Researcher: The target is an MmcQ/YjbR family DNA-binding protein from Geodermatophilaceae: MDVDAAAAAALALPGVTEADHHGRRSFRVGGGKVLATVPADGVLNVLVGEDLAHAVSAQPGVELLWWGQKLSGVRVELALVDAALLDELLQDAWARRAPAALRRPEP

The starting binder is a 117-residue nanobody: QLQLVESGGGLVQAGGSMRLSCAASGFSSNDPFGWHRQAPGKQRELVAKISNYLIYYDDSVKGRFTISRDNTKNTVYLQMNSLKVEDTAVYYCAALVFGSGNIYEYWGQGTQVTVSS

A model of the two together, with the target as the first chain:
Amino acid sequence: MDVDAAAAAALALPGVTEADHHGRRSFRVGGGKVLATVPADGVLNVLVGEDLAHAVSAQPGVELLWWGQKLSGVRVELALVDAALLDELLQDAWARRAPAALRRPEP
Amino acid sequence: QLQLVESGGGLVQAGGSMRLSCAASGFSSNDPFGWHRQAPGKQRELVAKISNYLIYYDDSVKGRFTISRDNTKNTVYLQMNSLKVEDTAVYYCAALVFGSGNIYEYWGQGTQVTVSS
């Protein structure tokens, strides 16, 4: 898939907005918490938890993303991943940052 | 309408085994599911979670509990082995449904698991 399709998937999540990050696209939820960024054409960083990052690290086009010694998520080559994988990555990054009010069940 | 219905709970002696089932009517095979439990006077806690790319277990149950999914039966299972008295709780099946602009959290009614010494 391409960056525009990935952006559409991110923006479909509740409370997600796009903002500029040093000339690159970023996706944020509640109060501006970053859940994903576009560091290069065809590439997405997704700030998932360590369990999911390790679970998907063997998938084609997926690399572990480190900030110093801290595992902060995954780096994804969008041409090599399908929508199901990307949706799970974005949903995990969102769930770690979204306000509780966005997660309440609808009666 | 989307519905989760747990079954399989009951009384079991410590060291025993039990399998819980969660009938997941109307859910997609891509929806993530989890088992949570709540002991009296305690907060509900995540026990296990299954999605397309992740199986997660709380440290207190690793090696003893196994979550699985049978998409042909729309059912999620929790196999519980080597049960301990501290596993006594109401067990809830839960699912997250991500939609355009919305997220919905669905819960079943719960099934009681009682582990006696």
């Amino acid at each position: 898939m391409d960056v525009d399709a990935a952006a559409a998937a991110a923006l479909a999540l509740p409370g997600v907005t796009e903002a500029d990050h040093h000339g690159r696209r970023s996706f944020r939820v509640g109060g501006g918490k970053v859940l994903a960024t576009v560091p290069a054409d065809g590439v997405l960083n997704v700030l998932v938890g360590e369990d999911l990052a390790h679970a998907v690290s063997a998938q084609p086009g997926v690399e572990l993303l480190w900030w110093g010694q801290k595992l902060s998520g995954v780096r994804v080559e969008l041409a090599l991943v399908d929508a199901a994988l990307l949706d799970e990555l974005l949903q995990d990054a969102w769930a770690r940052r979204a306000p509780a009010a966005l997660r309440r069940p609808e009666p | 309408q989307l519905q989760l219905v747990e079954s399989g709970g009951g009384l079991v002696q410590a060291g025993g085994s039990m399998r819980l089932s969660c009938a997941a009517s109307g859910f997609s095979s891509n929806d993530p599911f989890g088992w949570h439990r709540q002991a009296p006077g305690k907060q509900r806690e995540l026990v296990a979670k299954i999605s397309n790319y992740l199986i997660y277990y709380d440290d207190s149950v690793k090696g003893r509990f196994t979550i699985s999914r049978d998409n042909t039966k729309n059912t999620v299972y929790l196999q519980m082995n080597s049960l301990k008295v501290e596993d006594t709780a109401v067990y809830y099946c839960a699912a997250l449904v991500f939609g355009s602009g919305n997220i919905y959290e669905y819960w079943g009614q719960g099934t009681q698991v009682t582990v006696s010494s």

Which part of the target matters here?

Modeller: The site includes helical residues such as Asp51, Leu52, Glu88, Gln91 and Trp94, a loop carrying Leu13 and Pro14, and the C-terminal stretch from Leu102 to Pro107. Numbering runs sequentially along each chain, with no antibody scheme. All structures and binding changes here are computed predictions, not laboratory measurements.

Researcher: Does G101D, in CDR3, make the nanobody bind better?

Modeller: No, predicted binding stays about the same. Neither the glycine nor the aspartate version can be placed reliably on the target, so there are no contacts to compare. The start remains the working design.

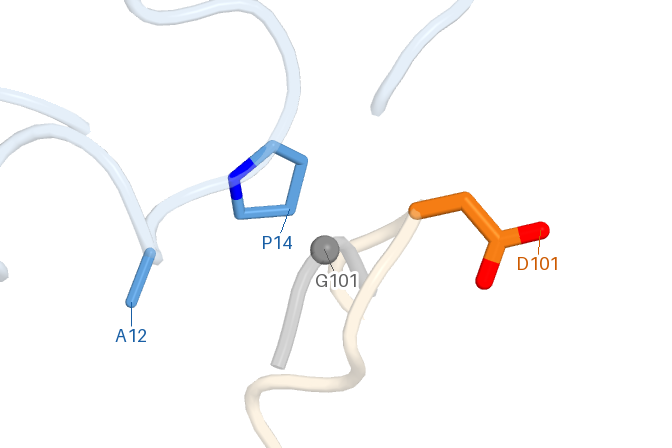
G101D near target Ala12 and Pro14, with the old side chain gray, the new one orange and target residues blue. Dashes in these pictures mark polar contacts in a single prediction; a bond that most other predictions lack is treated as absent in the text.

Researcher: Does Y56K, in CDR2, help or hurt?

Modeller: It helps in the prediction. The binder now takes a defined position, with Lys56 forming a salt bridge to target Asp51. A flexible, positive side chain probably suits that carboxylate better than a neutral ring does. Y56K joins the working design.

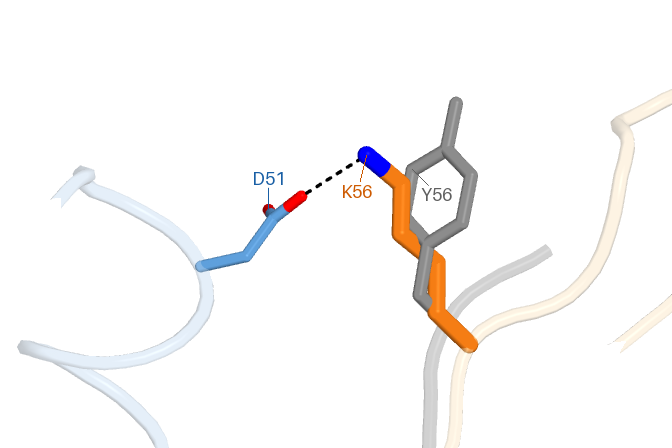
Y56K beside target Asp51.

Researcher: Is binding preserved with Y106M, in CDR3?

Modeller: No, it is predicted to fall. Binder Tyr106 has no consistent target partner in the working design, yet methionine leaves the binder's placement uncertain. The contacts don't explain the loss, and tyrosine stays.

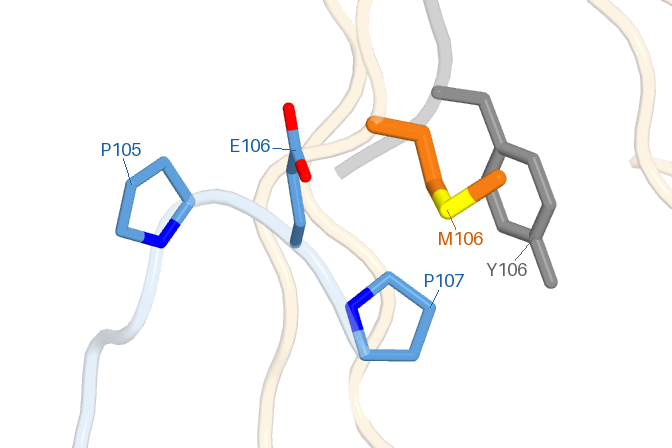
Y106M with target Pro105, Glu106 and Pro107.

Researcher: Does N52Y, in CDR2, gain or lose affinity?

Modeller: It loses a great deal of predicted affinity. Binder Asn52 makes a backbone hydrogen bond to target Glu88, whereas tyrosine yields no reliable complex. The larger ring may keep the loop from approaching that carboxylate. Asparagine is kept.

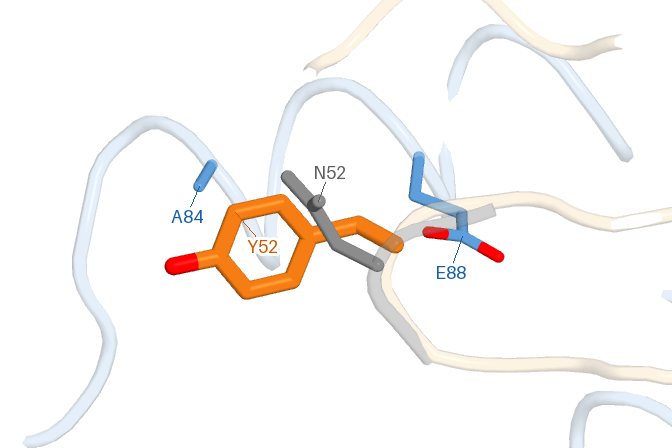
N52Y with target Ala84 and Glu88.

Researcher: Does F98Y, in CDR3, tend to improve or spoil binding?

Modeller: It seems to do neither in the model. Both rings rest against target Leu13 and Gln91, suggesting that the added hydroxyl is tolerated but contributes little. The working design keeps Phe98.

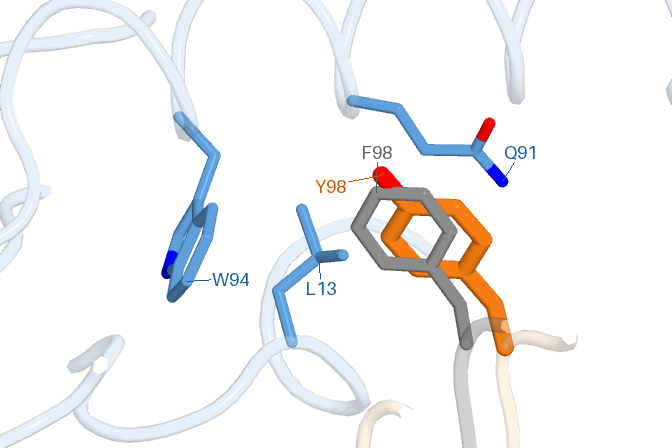
F98Y with target Leu13, Gln91 and Trp94.

Researcher: Should N102W, in CDR3, bind worse than the working design?

Modeller: No, it is expected to bind about as well. Binder Asn102 hydrogen-bonds to target Arg104, while tryptophan instead lies against target Ala101, Leu102 and Arg104. Binder Ile103 gains backbone hydrogen bonds with target Leu102 and Arg104, and binder Tyr104 also meets that arginine. The lost bond or the cost of fitting a bulky ring may offset these additions. The change is not carried forward.

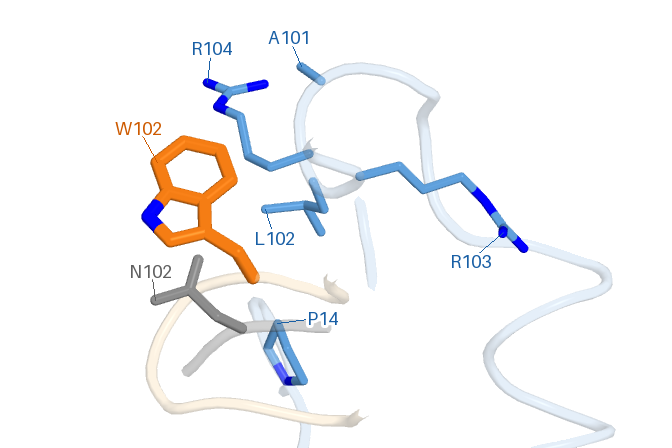
N102W with target Pro14 and Ala101 through Arg104.

Researcher: Does L54I, in CDR2, improve binding?

Modeller: No, predicted binding is far worse. Binder Leu54 sits against target Asp51 and Leu52, but with isoleucine no dependable arrangement emerges. The two are equal in size and both hydrophobic, so branching next to the backbone may be the difficulty. Leucine stays.

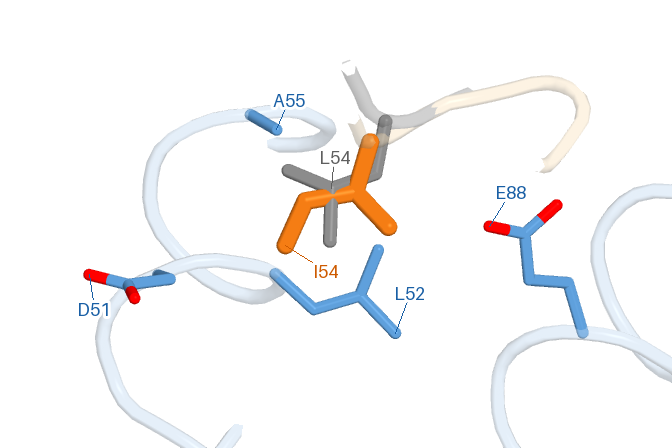
L54I with target Asp51, Leu52, Ala55 and Glu88.

Researcher: Does F98H help or hurt?

Modeller: It hurts badly in the prediction. Phenylalanine covers target Leu13 and Gln91, while the histidine design has no settled position. Since tyrosine is tolerated, this spot probably needs a larger, less polar ring than histidine offers. Binder Phe98 remains.

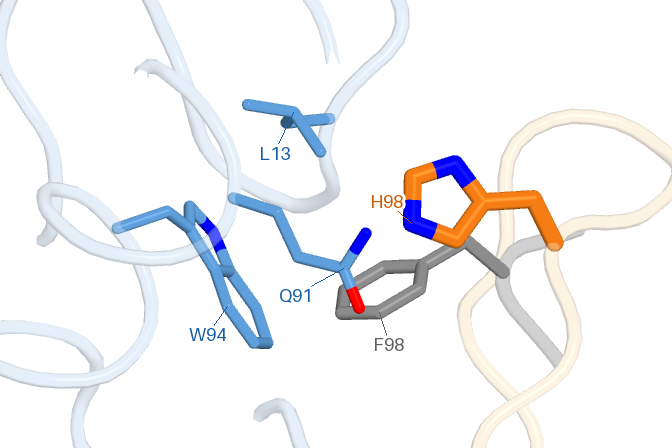
F98H with target Leu13, Gln91 and Trp94.

Researcher: Is binding preserved with S51V, in CDR2?

Modeller: No, modelled binding drops sharply. Binder Ser51 hydrogen-bonds to target Glu88, and with valine the complex becomes uncertain. Valine has no hydroxyl to offer the carboxylate and adds nonpolar bulk, either of which could account for the loss. Serine is retained.

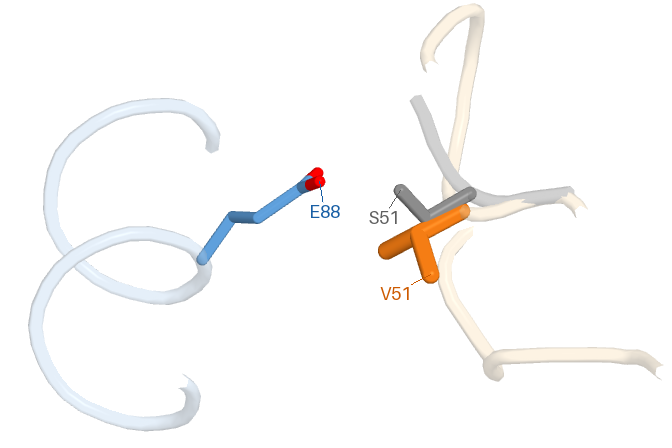
S51V laid onto the earlier design's pose, beside target Glu88.

Researcher: Does L54V gain or lose affinity?

Modeller: It loses heavily in predicted affinity. Leucine's fit against target Asp51 and Leu52 gives way to an unreliable placement. Valine is shorter and branches early, like isoleucine, which suggests that leucine's shape matters. The working design is unchanged.

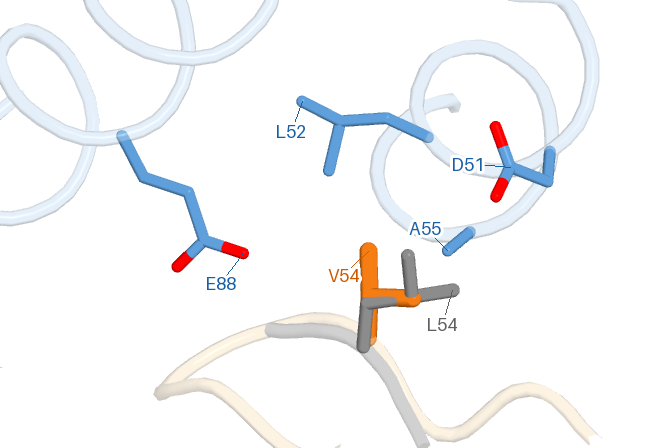
L54V with target Asp51, Leu52, Ala55 and Glu88.

Researcher: Does F33M, in CDR1, tend to improve or spoil binding?

Modeller: Neither, by the prediction. Neither side chain keeps up a contact with the target, which may be why exchanging one hydrophobic residue for another matters little. Binder Phe33 stays.

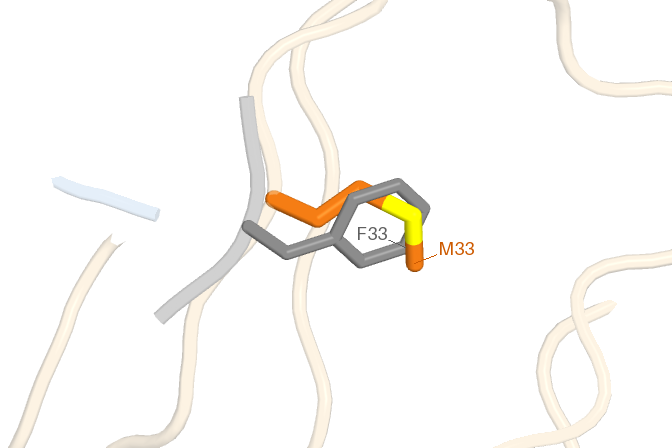
F33M, with no target residue close enough to be drawn.

Researcher: Should N102G bind worse than the working design?

Modeller: No, it is predicted to bind better. Glycine gives up asparagine's hydrogen bond to target Arg104 and only grazes target Pro14 and Leu102, but the binder shifts. Its Gly101 gains a backbone hydrogen bond to target Arg104, and its Ile103 pairs backbone to backbone with target Leu102 and Arg104. Tryptophan produces that pairing too without an improvement, so the pairing alone is not enough. Glycine's flexibility may allow it with less strain. N102G joins Y56K in the working design.

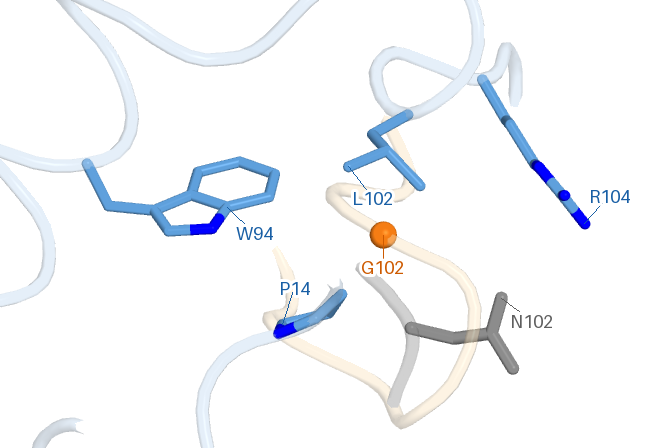
N102G with target Pro14, Trp94, Leu102 and Arg104.

Researcher: Does L54G make this design bind better?

Modeller: No, it is expected to bind far worse. Binder Leu54 leans on target Asp51 here, and without a side chain the model cannot place the binder with confidence. Lost packing or a looser CDR2 could be responsible. Leucine is kept.

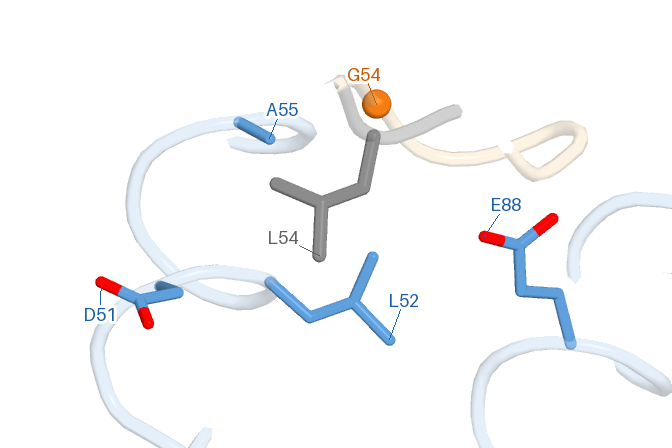
L54G laid onto the earlier design's pose, with target Asp51, Leu52, Ala55 and Glu88.

Researcher: Does I103A, in CDR3, help or hurt?

Modeller: It helps greatly in the prediction. Like isoleucine, alanine touches target Trp94 and pairs with the backbone of target Leu102 and Arg104. Farther along, binder framework residue Trp107 gains a backbone hydrogen bond to target Glu106. The smaller side chain may let CDR3 lie more comfortably along the target's C-terminal stretch. I103A is carried forward.

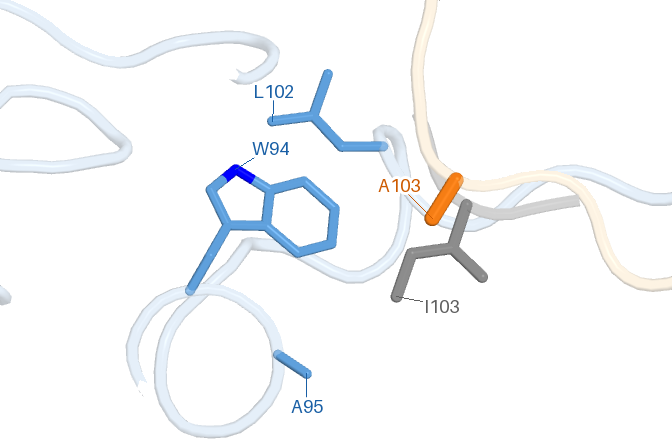
I103A with target Trp94, Ala95 and Leu102.

Researcher: Is binding preserved with Y104R, in CDR3?

Modeller: No, predicted binding is much reduced. Binder Tyr104 lies against target Arg104 and Pro107, whereas arginine only brushes target Arg104 and Glu106. Binder Tyr106 also loses its contact with target Pro107, and binder Trp107 its bond to target Glu106. Removing the ring and bringing like charges together probably loosens this segment. Tyrosine stays.

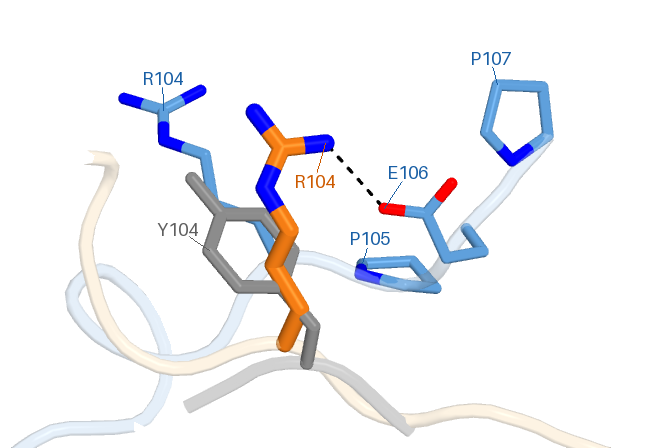
Y104R with target Arg104, Pro105, Glu106 and Pro107.

Researcher: Does L54V gain or lose affinity in the current working design?

Modeller: It loses a large amount of predicted affinity. Valine still touches target Leu52 but lacks leucine's contact with target Asp51, consistent with its shorter reach. Binder Leu54 remains.

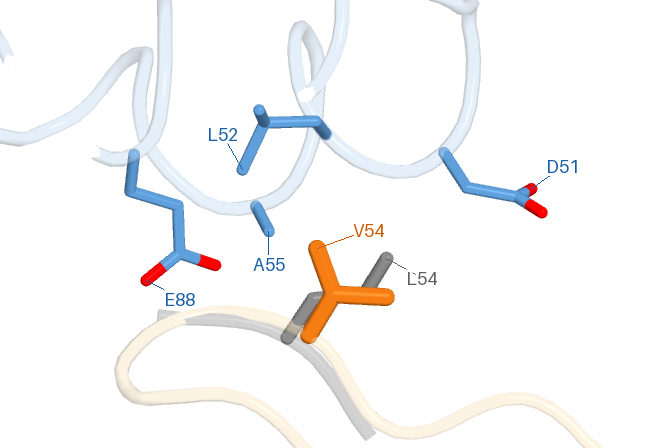
L54V in the current working design, with target Asp51, Leu52, Ala55 and Glu88.

Researcher: Which design ranks highest overall?

Modeller: Y56K+N102G+I103A, which has a confidently modelled interface and is predicted to bind far better than the start: QLQLVESGGGLVQAGGSMRLSCAASGFSSNDPFGWHRQAPGKQRELVAKISNYLIKYDDSVKGRFTISRDNTKNTVYLQMNSLKVEDTAVYYCAALVFGSGGAYEYWGQGTQVTVSS

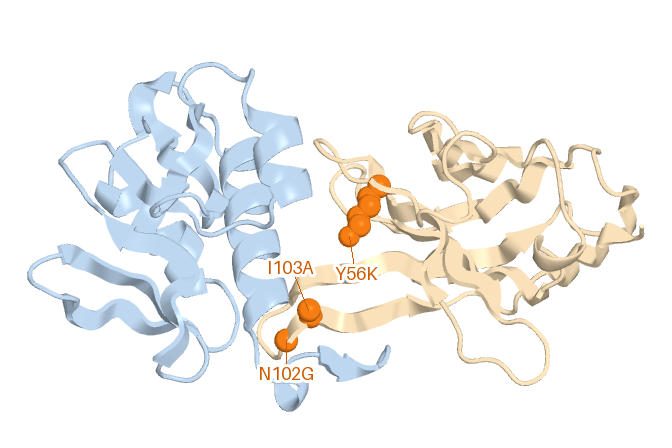
The whole final complex, with the target pale blue, the binder pale orange and side chains that differ from the start as orange spheres.

Researcher: What does this target want from a binder?

Modeller: The predictions favor two contact regions. In CDR2, they favor a small hydroxyl at binder Ser51 and a compact Asn52, both hydrogen-bonding to target Glu88, the latter through the backbone. Binder Tyr53, never varied, adds another backbone bond to that glutamate and meets target Val56, Gln59 and Leu85. Binder Leu54 supplies the hydrophobic shape, and Lys56 the positive charge facing target Asp51.

In CDR3, they favor phenylalanine or tyrosine at binder position 98, glycine at 102, alanine at 103, and tyrosines at 104 and 106. The small residues seem to ease a run of backbone hydrogen bonds, from binder Gly101, Ala103, Glu105 and framework Trp107, along the target's C-terminal stretch, while the tyrosines rest against it.

The changes to avoid in the binder are valine at 51, tyrosine at 52, early-branched or missing side chains at 54, histidine at 98, arginine at 104 and methionine at 106. Extra contacts from a bulky residue, as with tryptophan at 102, need not improve predicted binding.